Biochemist: The target is a TfoX/Sxy family protein from a Candidatus Dojkabacteria bacterium, possibly just one domain: MAYNEDLVGRIRSVLSSRSGVEEKNLFGGLTFAINGNMCCSISDKTGLILRVGTEKYEEALAMPNMQPRMLGEKKMNGMVVAEPAAYASDEDLAKIVNMAADVAAALPPKEKK

The starting binder is a nanobody: QVQLVESGGGLVQAGGSLRLSCVVSGSILGSFRMGWYRQAPGKQRELVAAITSKGVTWYVDSVKGRFTISKDNAKKTVYLQMNSLKPEDTADYFCNLALFYRRVYSVWGQGTQVTVSS

Predicted starting complex, target first:
Amino acid sequence: MAYNEDLVGRIRSVLSSRSGVEEKNLFGGLTFAINGNMCCSISDKTGLILRVGTEKYEEALAMPNMQPRMLGEKKMNGMVVAEPAAYASDEDLAKIVNMAADVAAALPPKEKK
Amino acid sequence: QVQLVESGGGLVQAGGSLRLSCVVSGSILGSFRMGWYRQAPGKQRELVAAITSKGVTWYVDSVKGRFTISKDNAKKTVYLQMNSLKPEDTADYFCNLALFYRRVYSVWGQGTQVTVSS
């Protein structure tokens, strides 16, 4: 199964100036992490998932084409899904990815496994 | 069965002001985002301003400082105060409600025309 390779390249470009960025393949998707903390994830089933954290959650939900990450009928706290229109431009993609990257970078680094 | 009814559009000279209203009929459960979109002839619809159920707002850059979104929970109404209007603001303005309860879905109003003459 494939996820959007062009979107992957665009996210790599946004994160290129940050240290500690890792990519991990998870069932049908690709996860970007910073210092071991999940930042954003791409899959063909859910699109672009961003960990914006609890402090930025309402701000993210106010933005165009953003919605809560749902598990069944429950919202996953601090997690949003960006519809494709939310990252049509590189400027818009950079805004939402950097929002998530700032959150991940501010968390304590996870210890080695 | 939630319905949205917009009003307050019209013709105004550049530099003028208008106040759009969007009245919600029906029950709203849980969190939501309400927004004002606009669509000019030959252009795609764009989000202009949004407000969440907790009162957090968002604005497209071209209207920051000129437009203010607000809500009145008692009247089930969302307002868009548009000041310092420019001809570029001419469009159909649509109210949208995105509901974030049990699942995500949205409701649209029929729109109200704003025309800004130079």
């Amino acid at each position: 199964m494939a996820y959007n390779e062009d979107l992957v390249g665009r996210i790599r470009s946004v994160l290129s100036s940050r240290s500690g960025v890792e990519e991990k393949n998870l069932f049908g998707g690709l996860t970007f992490a910073i210092n071991g903390n999940m930042c954003c994830s791409i899959s063909d089933k859910t699109g672009l998932i961003l960990r914006v954290g609890t402090e930025k959650y309402e701000e993210a939900l106010a933005m165009p084409n953003m919605q809560p990450r749902m598990l069944g009928e429950k919202k996953m706290n601090g997690m949003v899904v960006a519809e494709p229109a939310a990252y049509a431009s590189d400027e818009d993609l950079a805004k939402i990815v950097n929002m998530a990257a700032d959150v991940a970078a501010a968390l304590p680094p996870k210890e080695k496994k | 069965q939630v319905q949205l009814v917009e009003s307050g559009g019209g013709l105004v000279q550049a530099g003028g002001s208008l106040r759009l209203s969007c009245v919600v009929s029906g029950s709203i459960l849980g969190s939501f985002r309400m927004g004002w979109y606009r669509q000019a002839p030959g252009k795609q619809r764009e989000l202009v301003a949004a407000i969440t159920s907790k009162g957090v707002t968002w604005y497209v850059d071209s209207v920051k400082g000129r437009f203010t979104i607000s809500k009145d929970n008692a009247k089930k109404t969302v307002y868009l105060q548009m000041n310092s209007l420019k001809p570029e603001d001419t469009a159909d303005y649509f109210c949208n409600l995105a509901l974030f309860y049990r699942r995500v879905y949205s409701v649209w109003g029929q729109g109200t025309q704003v025309t800004v003459s130079s």

How does it sit?

Structural biologist: Numbering each chain sequentially, CDR2 lies against the target helix carrying Glu58 and Ala62, and CDR1's Arg33 reaches the backbone at that helix's end. Framework Leu47 rests on target Pro64, while CDR3 covers target Gln67, Pro68, Glu73 and Lys75. These structures and all the binding changes are computed from modelled interfaces, not measured.

Biochemist: Take T52D/K54I/R103A. Thr52 hydrogen-bonds to target Glu58 and touches Ala62, Lys54 leans on Glu58, and Arg103 grazes target Met70. Does this hurt or help?

Structural biologist: It's predicted to hurt badly, with no reliable pose. Adding an acid and removing a lysine beside target Glu58 probably creates repulsion, though the mutations can't be separated.

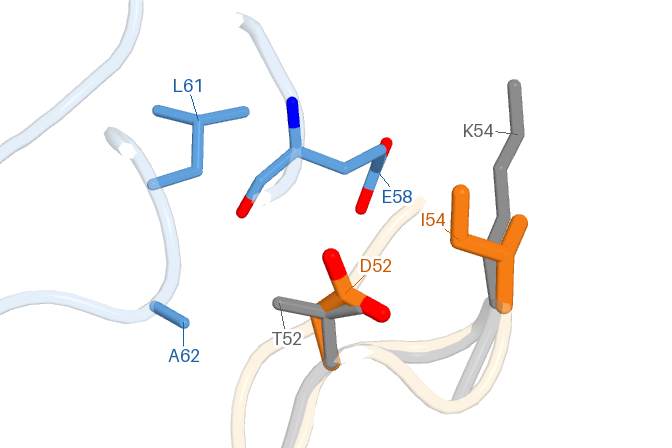
T52D/K54I overlaid on the parent's pose near target Glu58, Leu61 and Ala62, with old side chains gray, new ones orange and target residues blue. Only one of the repeated predictions is pictured each time, with dashes for its possible hydrogen bonds; only those that persist from model to model count as bonds in the text.

Biochemist: Arg102 forms a salt bridge with target Glu73, next to the lightly engaged Arg103. Would R102H/R103M outcompete the parent sequence?

Structural biologist: No, it's predicted to lose heavily, and its placement becomes uncertain. Histidine is shorter and mostly neutral, so it may not sustain that bridge.

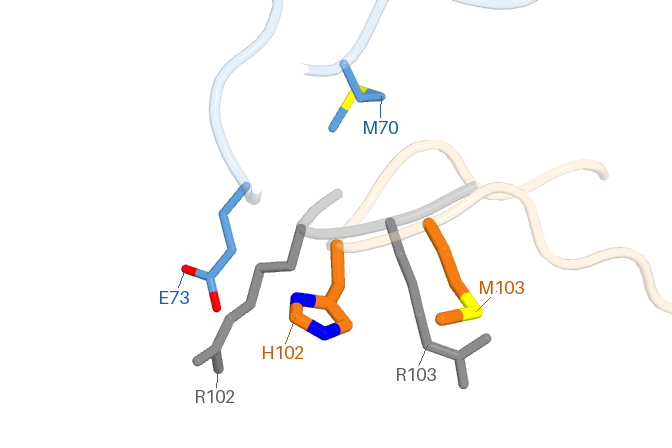
R102H/R103M beside target Met70 and Glu73.

Biochemist: Lys54 and Val56 rest against target Glu58, and Trp58 covers target Ala62, Met63 and Pro64. Assume K54R/V56R/W58F. Is binding predicted to drop?

Structural biologist: Yes, steeply, with no convincing pose. Arginines ought to suit an acidic helix, so I suspect the smaller ring at 58, but this round doesn't isolate it.

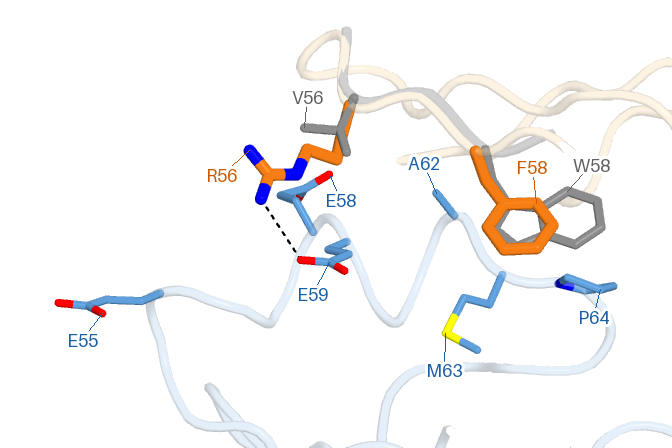
V56R/W58F near target Glu58, Glu59, Ala62, Met63 and Pro64.

Biochemist: Ser31 hydrogen-bonds to target Lys75, Arg33 to the backbone of target Leu61, Met63 and Met66, and Val56 touches target Glu58. Does S31G/R33N/V56Y reduce affinity?

Structural biologist: Yes, predicted affinity falls sharply, and no dependable complex emerges. A helix's end exposes carbonyl oxygens that welcome a positive charge, and asparagine is probably too short and neutral to serve them.

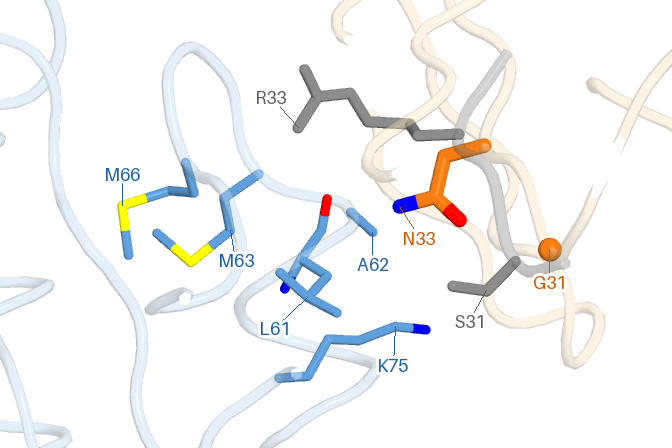
S31G/R33N overlaid on the parent's pose by target Leu61, Met63, Met66 and Lys75.

Biochemist: S31R/R33Q/F100H changes Ser31 and Arg33 again, plus Phe100, which lies on target Leu61, Gln67 and Pro68 and bonds through its backbone to Lys75. I need something at least as good as the parent. Does it qualify?

Structural biologist: No, it's predicted to fall far short, without a settled pose. Glutamine also lacks the charge, and histidine may be too polar for the leucine and proline.

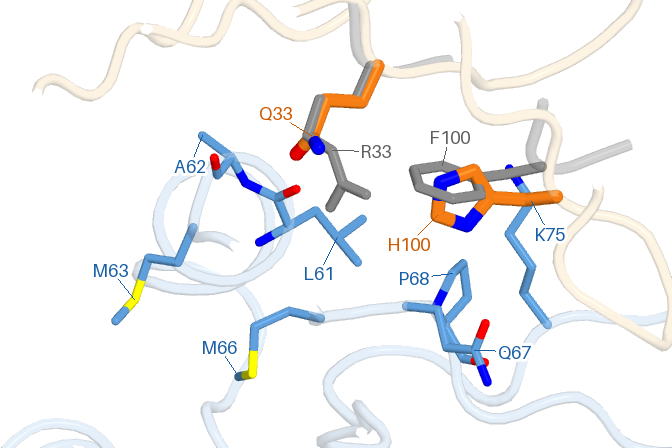
R33Q/F100H overlaid on the parent's pose by target Leu61, Met63, Met66 and Pro68.

Biochemist: Would L29S/R102G strengthen the grip? Leu29 has no lasting contact, and Arg102 pairs with target Glu73.

Structural biologist: No, the modelled grip weakens. Ser29 stays out of contact, Gly102 only brushes target Met70 and Gly72, and Phe100 loses its bond to target Lys75. Losing the arginine plausibly loosens CDR3, although the binder still docks.

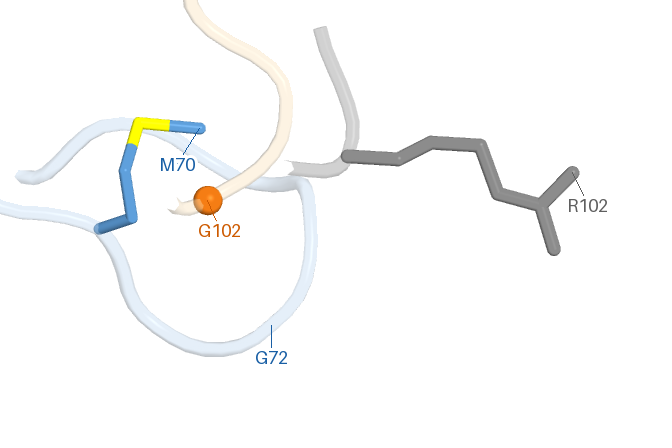
R102G near target Met70 and Gly72, with the parent overlaid on the variant's pose.

Biochemist: T52P/R102Y replaces the binder's links from Thr52 to target Glu58 and from Arg102 to Glu73. Does that help or hurt?

Structural biologist: It hurts greatly in the prediction, leaving no trustworthy pose. Tyrosine can't form the salt bridge, and proline may distort CDR2.

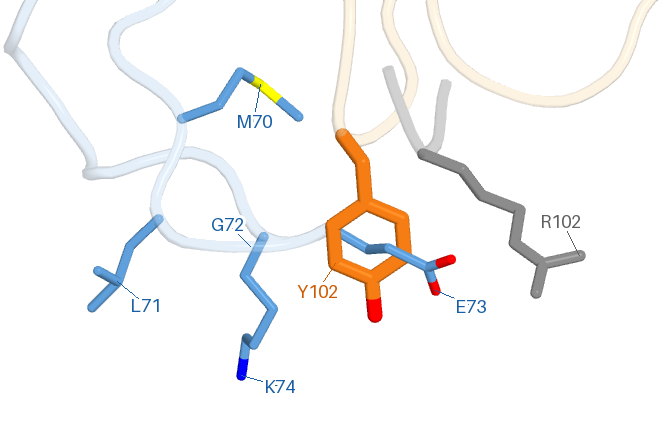
R102Y overlaid on the parent's pose near target Met70, Gly72 and Glu73.

Biochemist: Would W58Y/R102G outcompete the parent? It alters Trp58, over target Ala62 through Pro64, and Arg102 at target Glu73.

Structural biologist: No, it's expected to lose by a wide margin, with no clear docking. R102G was less damaging alongside L29S, which suggests that tryptophan's broad ring matters at 58.

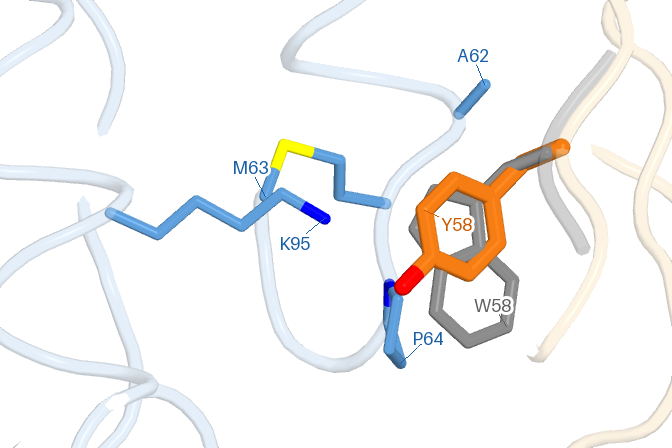
W58Y beside target Ala62, Met63 and Pro64.

Biochemist: Suppose we introduce R33K/F100W. Arg33 holds the target backbone at the helix end, and Phe100 covers target Leu61, Gln67 and Pro68. Is binding predicted to drop?

Structural biologist: No, it's predicted to rise, and this becomes the parent sequence. Lys33 keeps the same backbone partners. Trp100 stays on target Leu61 and Pro68 but gives up the Gln67 contact and the Lys75 bond. The contacts don't explain the gain, though a larger ring might bury more nonpolar surface.

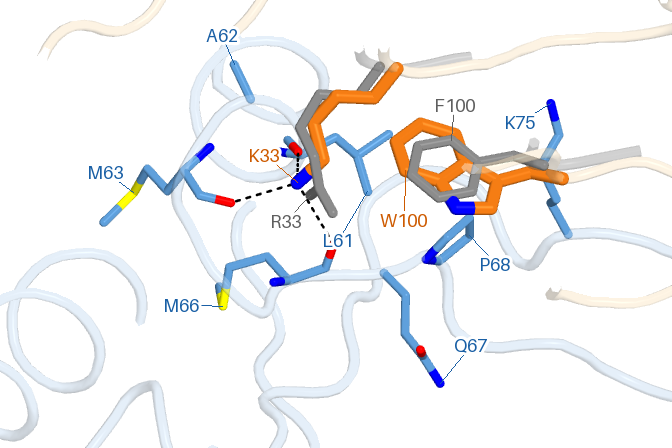
R33K/F100W among target Leu61, Met63, Met66, Gln67 and Pro68.

Biochemist: Does T52I/Y101E reduce affinity? Thr52 donates a hydrogen bond to target Glu58, while Tyr101 has no regular partner.

Structural biologist: No, it raises predicted affinity, and both mutations carry forward. Ile52 packs against target Glu58 and Ala62, and Glu101 skims target Met70, Glu73 and Lys75. Nonpolar packing may be worth more than an exposed hydrogen bond, though either mutation could be responsible.

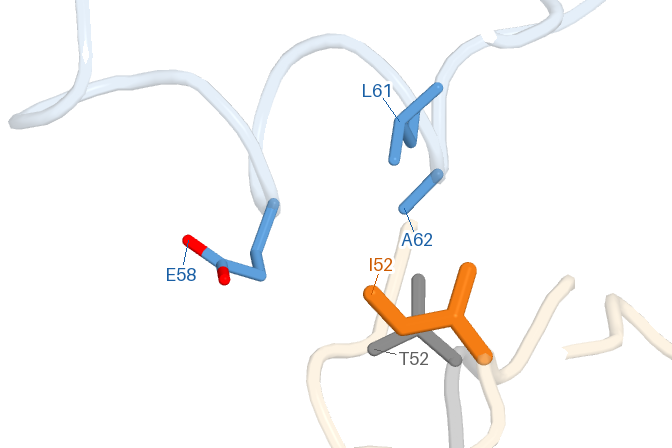
T52I beside target Glu58, Leu61 and Ala62.

Biochemist: In V56R/A98Q/Y105R, Val56 touches target Glu58, while Ala98 and Tyr105 make no steady contact. Does it at least match the parent?

Structural biologist: Yes, it's predicted to surpass it and becomes the new parent. Arg56 lies along target Glu58 and forms a salt bridge with Glu59. Gln98 grazes target Met66, Gln67 and Glu83, and Arg105 stays free. Meanwhile, target Lys75 gains a salt bridge from Glu101 and a backbone bond from Trp100. Better charge pairing is the likely reason, so V56R alone probably wasn't what sank K54R/V56R/W58F.

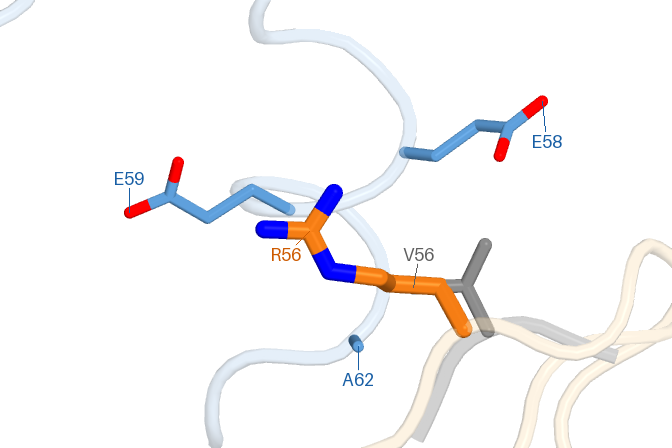
V56R beside target Glu58, Glu59 and Ala62.

Biochemist: Would R56G/T57S/W100P tighten the hold? Arg56 pairs with target Glu59, Thr57 brushes Ala62, and Trp100 covers target Leu61 and Pro68.

Structural biologist: No, the computed hold is much weaker, and the pose is unresolved. A salt bridge and a large ring disappear together, and proline may also bend CDR3.

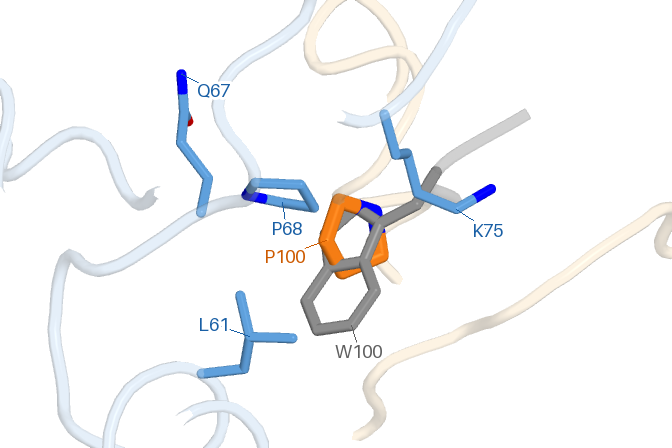
W100P overlaid on the parent's pose near target Leu61, Gln67, Pro68 and Lys75.

Biochemist: What about K33R/R56V/W100Y, helpful or harmful? It changes Lys33 at the target's helix end, Arg56 at target Glu59, and Trp100 on target Leu61 and Pro68.

Structural biologist: Very harmful, by prediction. Arg33 bonds to target Ala62 in place of Met66, Val56 loses Glu59, and Tyr100 keeps only Pro68. Glu101's bridge to target Lys75 also goes. Several anchors seem to slip at once.

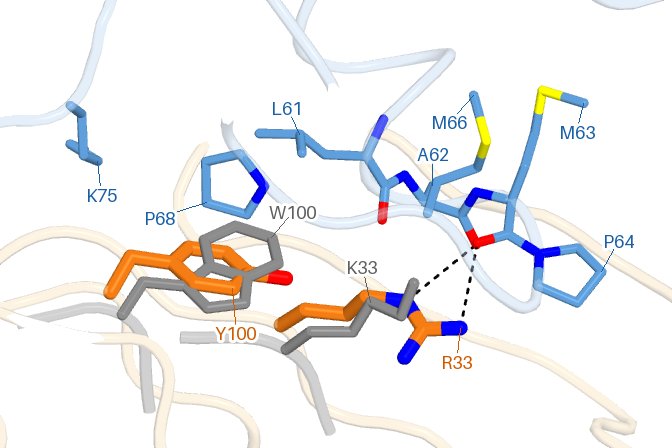
K33R/W100Y near target Leu61, Ala62, Met63, Met66 and Pro68.

Biochemist: Ile52 now nestles against target Glu58, Leu61 and Ala62, and Glu101 pairs with target Lys75. Would I52R/E101Q outcompete the parent?

Structural biologist: No, it's predicted to lose badly. Arg52 keeps the Leu61 and Ala62 contacts and bridges to target Glu58, but Lys54 loses the bridge it has in this parent. Gln101 merely grazes target Met70, Gly72 and Glu73. The arginine apparently just displaces a neighbor, while the pairing with target Lys75 goes unreplaced.

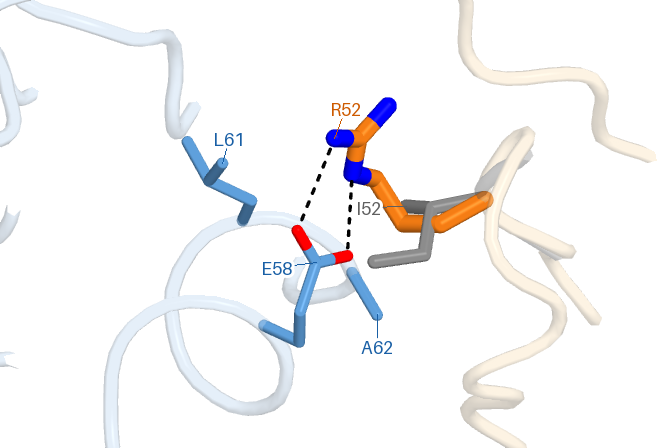
I52R beside target Glu58, Leu61 and Ala62.

Biochemist: Assume R56V/W100F, restoring the original residues at Arg56, by target Glu59, and Trp100, on target Leu61 and Pro68. Is binding predicted to drop?

Structural biologist: Yes, it is. Val56 touches only target Glu58, and Phe100 retains the packing but not the backbone bond to target Lys75. Either loss could account for it.

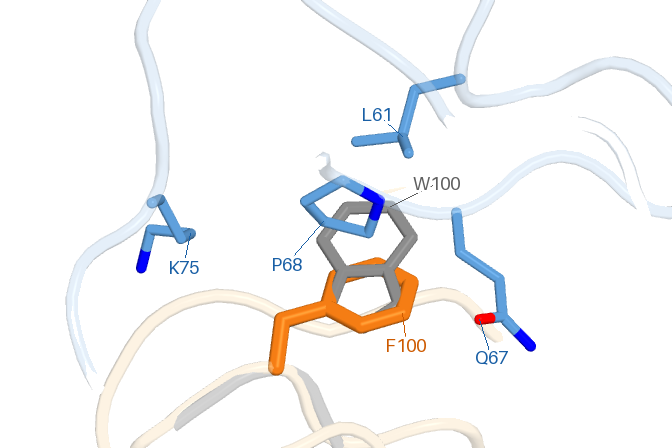
W100F near target Leu61, Gln67, Pro68 and Lys75.

Biochemist: Does K33R/K54G reduce affinity? Lys33 bonds to the target backbone, and Lys54 pairs with target Glu58.

Structural biologist: Yes, predicted affinity declines. Arg33 makes the same contacts as lysine, whereas Gly54 hardly reaches target Glu58. That points toward the lost salt bridge without clearing K33R.

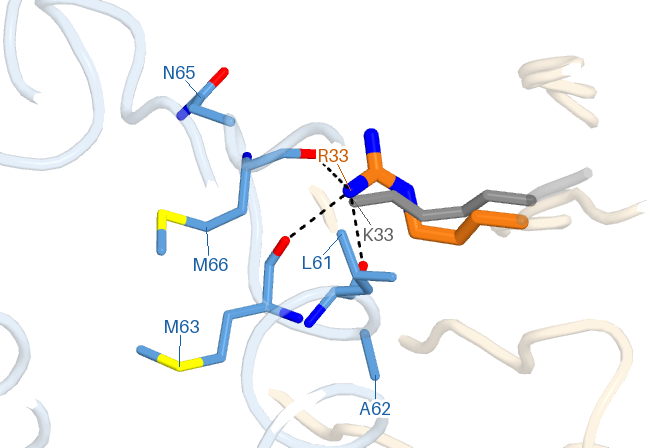
K33R by target Leu61, Ala62, Met63 and Met66.

Biochemist: K33D/I52K changes Lys33 at the target's helix end and Ile52 against target Leu61 and Ala62. Is it at least as good as the parent?

Structural biologist: No, it's predicted to be far worse, with no credible pose. Aspartate would likely repel the backbone oxygens, and lysine at 52 may crowd the nearby positive charges.

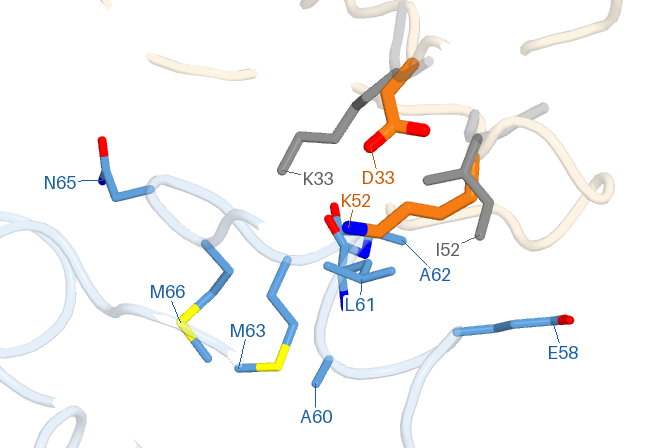
K33D/I52K overlaid on the parent's pose near target Glu58, Leu61, Ala62, Met63 and Met66.

Biochemist: Would K54Y/Q98D/V104L strengthen the grip? Lys54 bridges to target Glu58, Gln98 lightly touches the area around target Gln67, and Val104 rests on Gln67.

Structural biologist: No, the predicted grip weakens. Tyr54 lies against target Glu58 and hydrogen-bonds to Lys75, and Asp98 bonds to target Gln67. But Leu104 loses contact, Trp100 loses its bond to target Lys75, and Arg102 leaves target Glu73. The new hydrogen bonds apparently don't repay the salt bridge and CDR3 contacts.

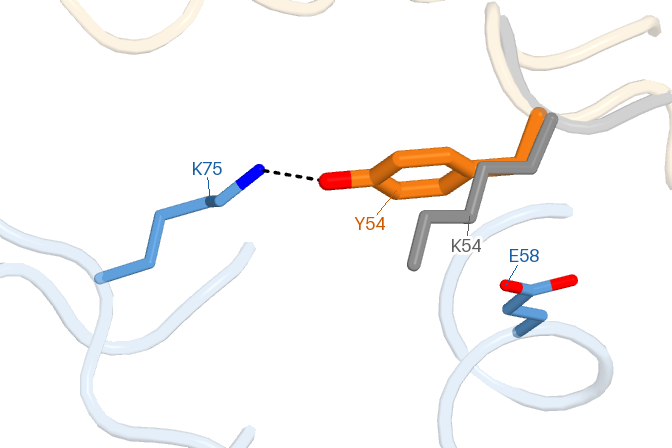
K54Y near target Glu58 and Lys75.

Biochemist: Which design comes out best?

Structural biologist: The one carrying R33K/T52I/V56R/A98Q/F100W/Y101E/Y105R, predicted to bind far better than the start and with a confident interface: QVQLVESGGGLVQAGGSLRLSCVVSGSILGSFKMGWYRQAPGKQRELVAAIISKGRTWYVDSVKGRFTISKDNAKKTVYLQMNSLKPEDTADYFCNLQLWERRVRSVWGQGTQVTVSS

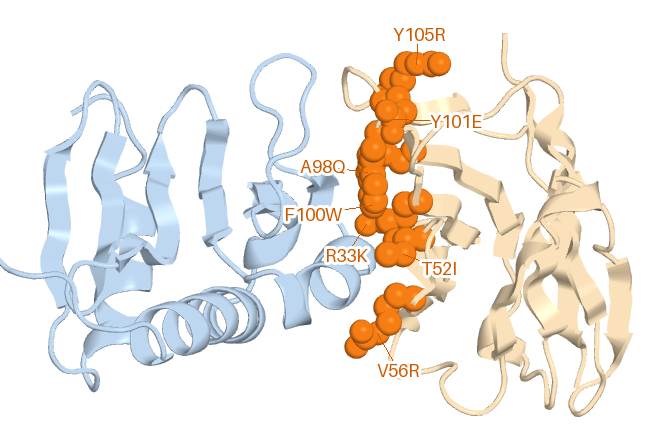
The final complex, with the target pale blue, the binder pale orange and side chains that differ from the start as orange spheres.

Biochemist: What does this target want from a binder?

Structural biologist: The predictions favor a long, positive side chain at binder position 33, lysine in the best design, for the backbone of target Leu61, Met63 and Met66. They favor Lys54 and Arg56 facing target Glu58 and Glu59, with nonpolar Ile52 against Leu61 and Ala62. Trp58 and Leu47 cover the target's Pro64 region, and Trp100 covers target Leu61 and Pro68. Ser31 and Glu101 hold target Lys75, while Arg102 and Val104 rest on target Glu73 and Gln67.

They disfavor neutral or acidic residues at 33, charges or proline at 52, smaller rings at 58 and 100, and giving up the charges at 54, 56, 101 or 102. Every round changes several residues together, so each preference remains an inference.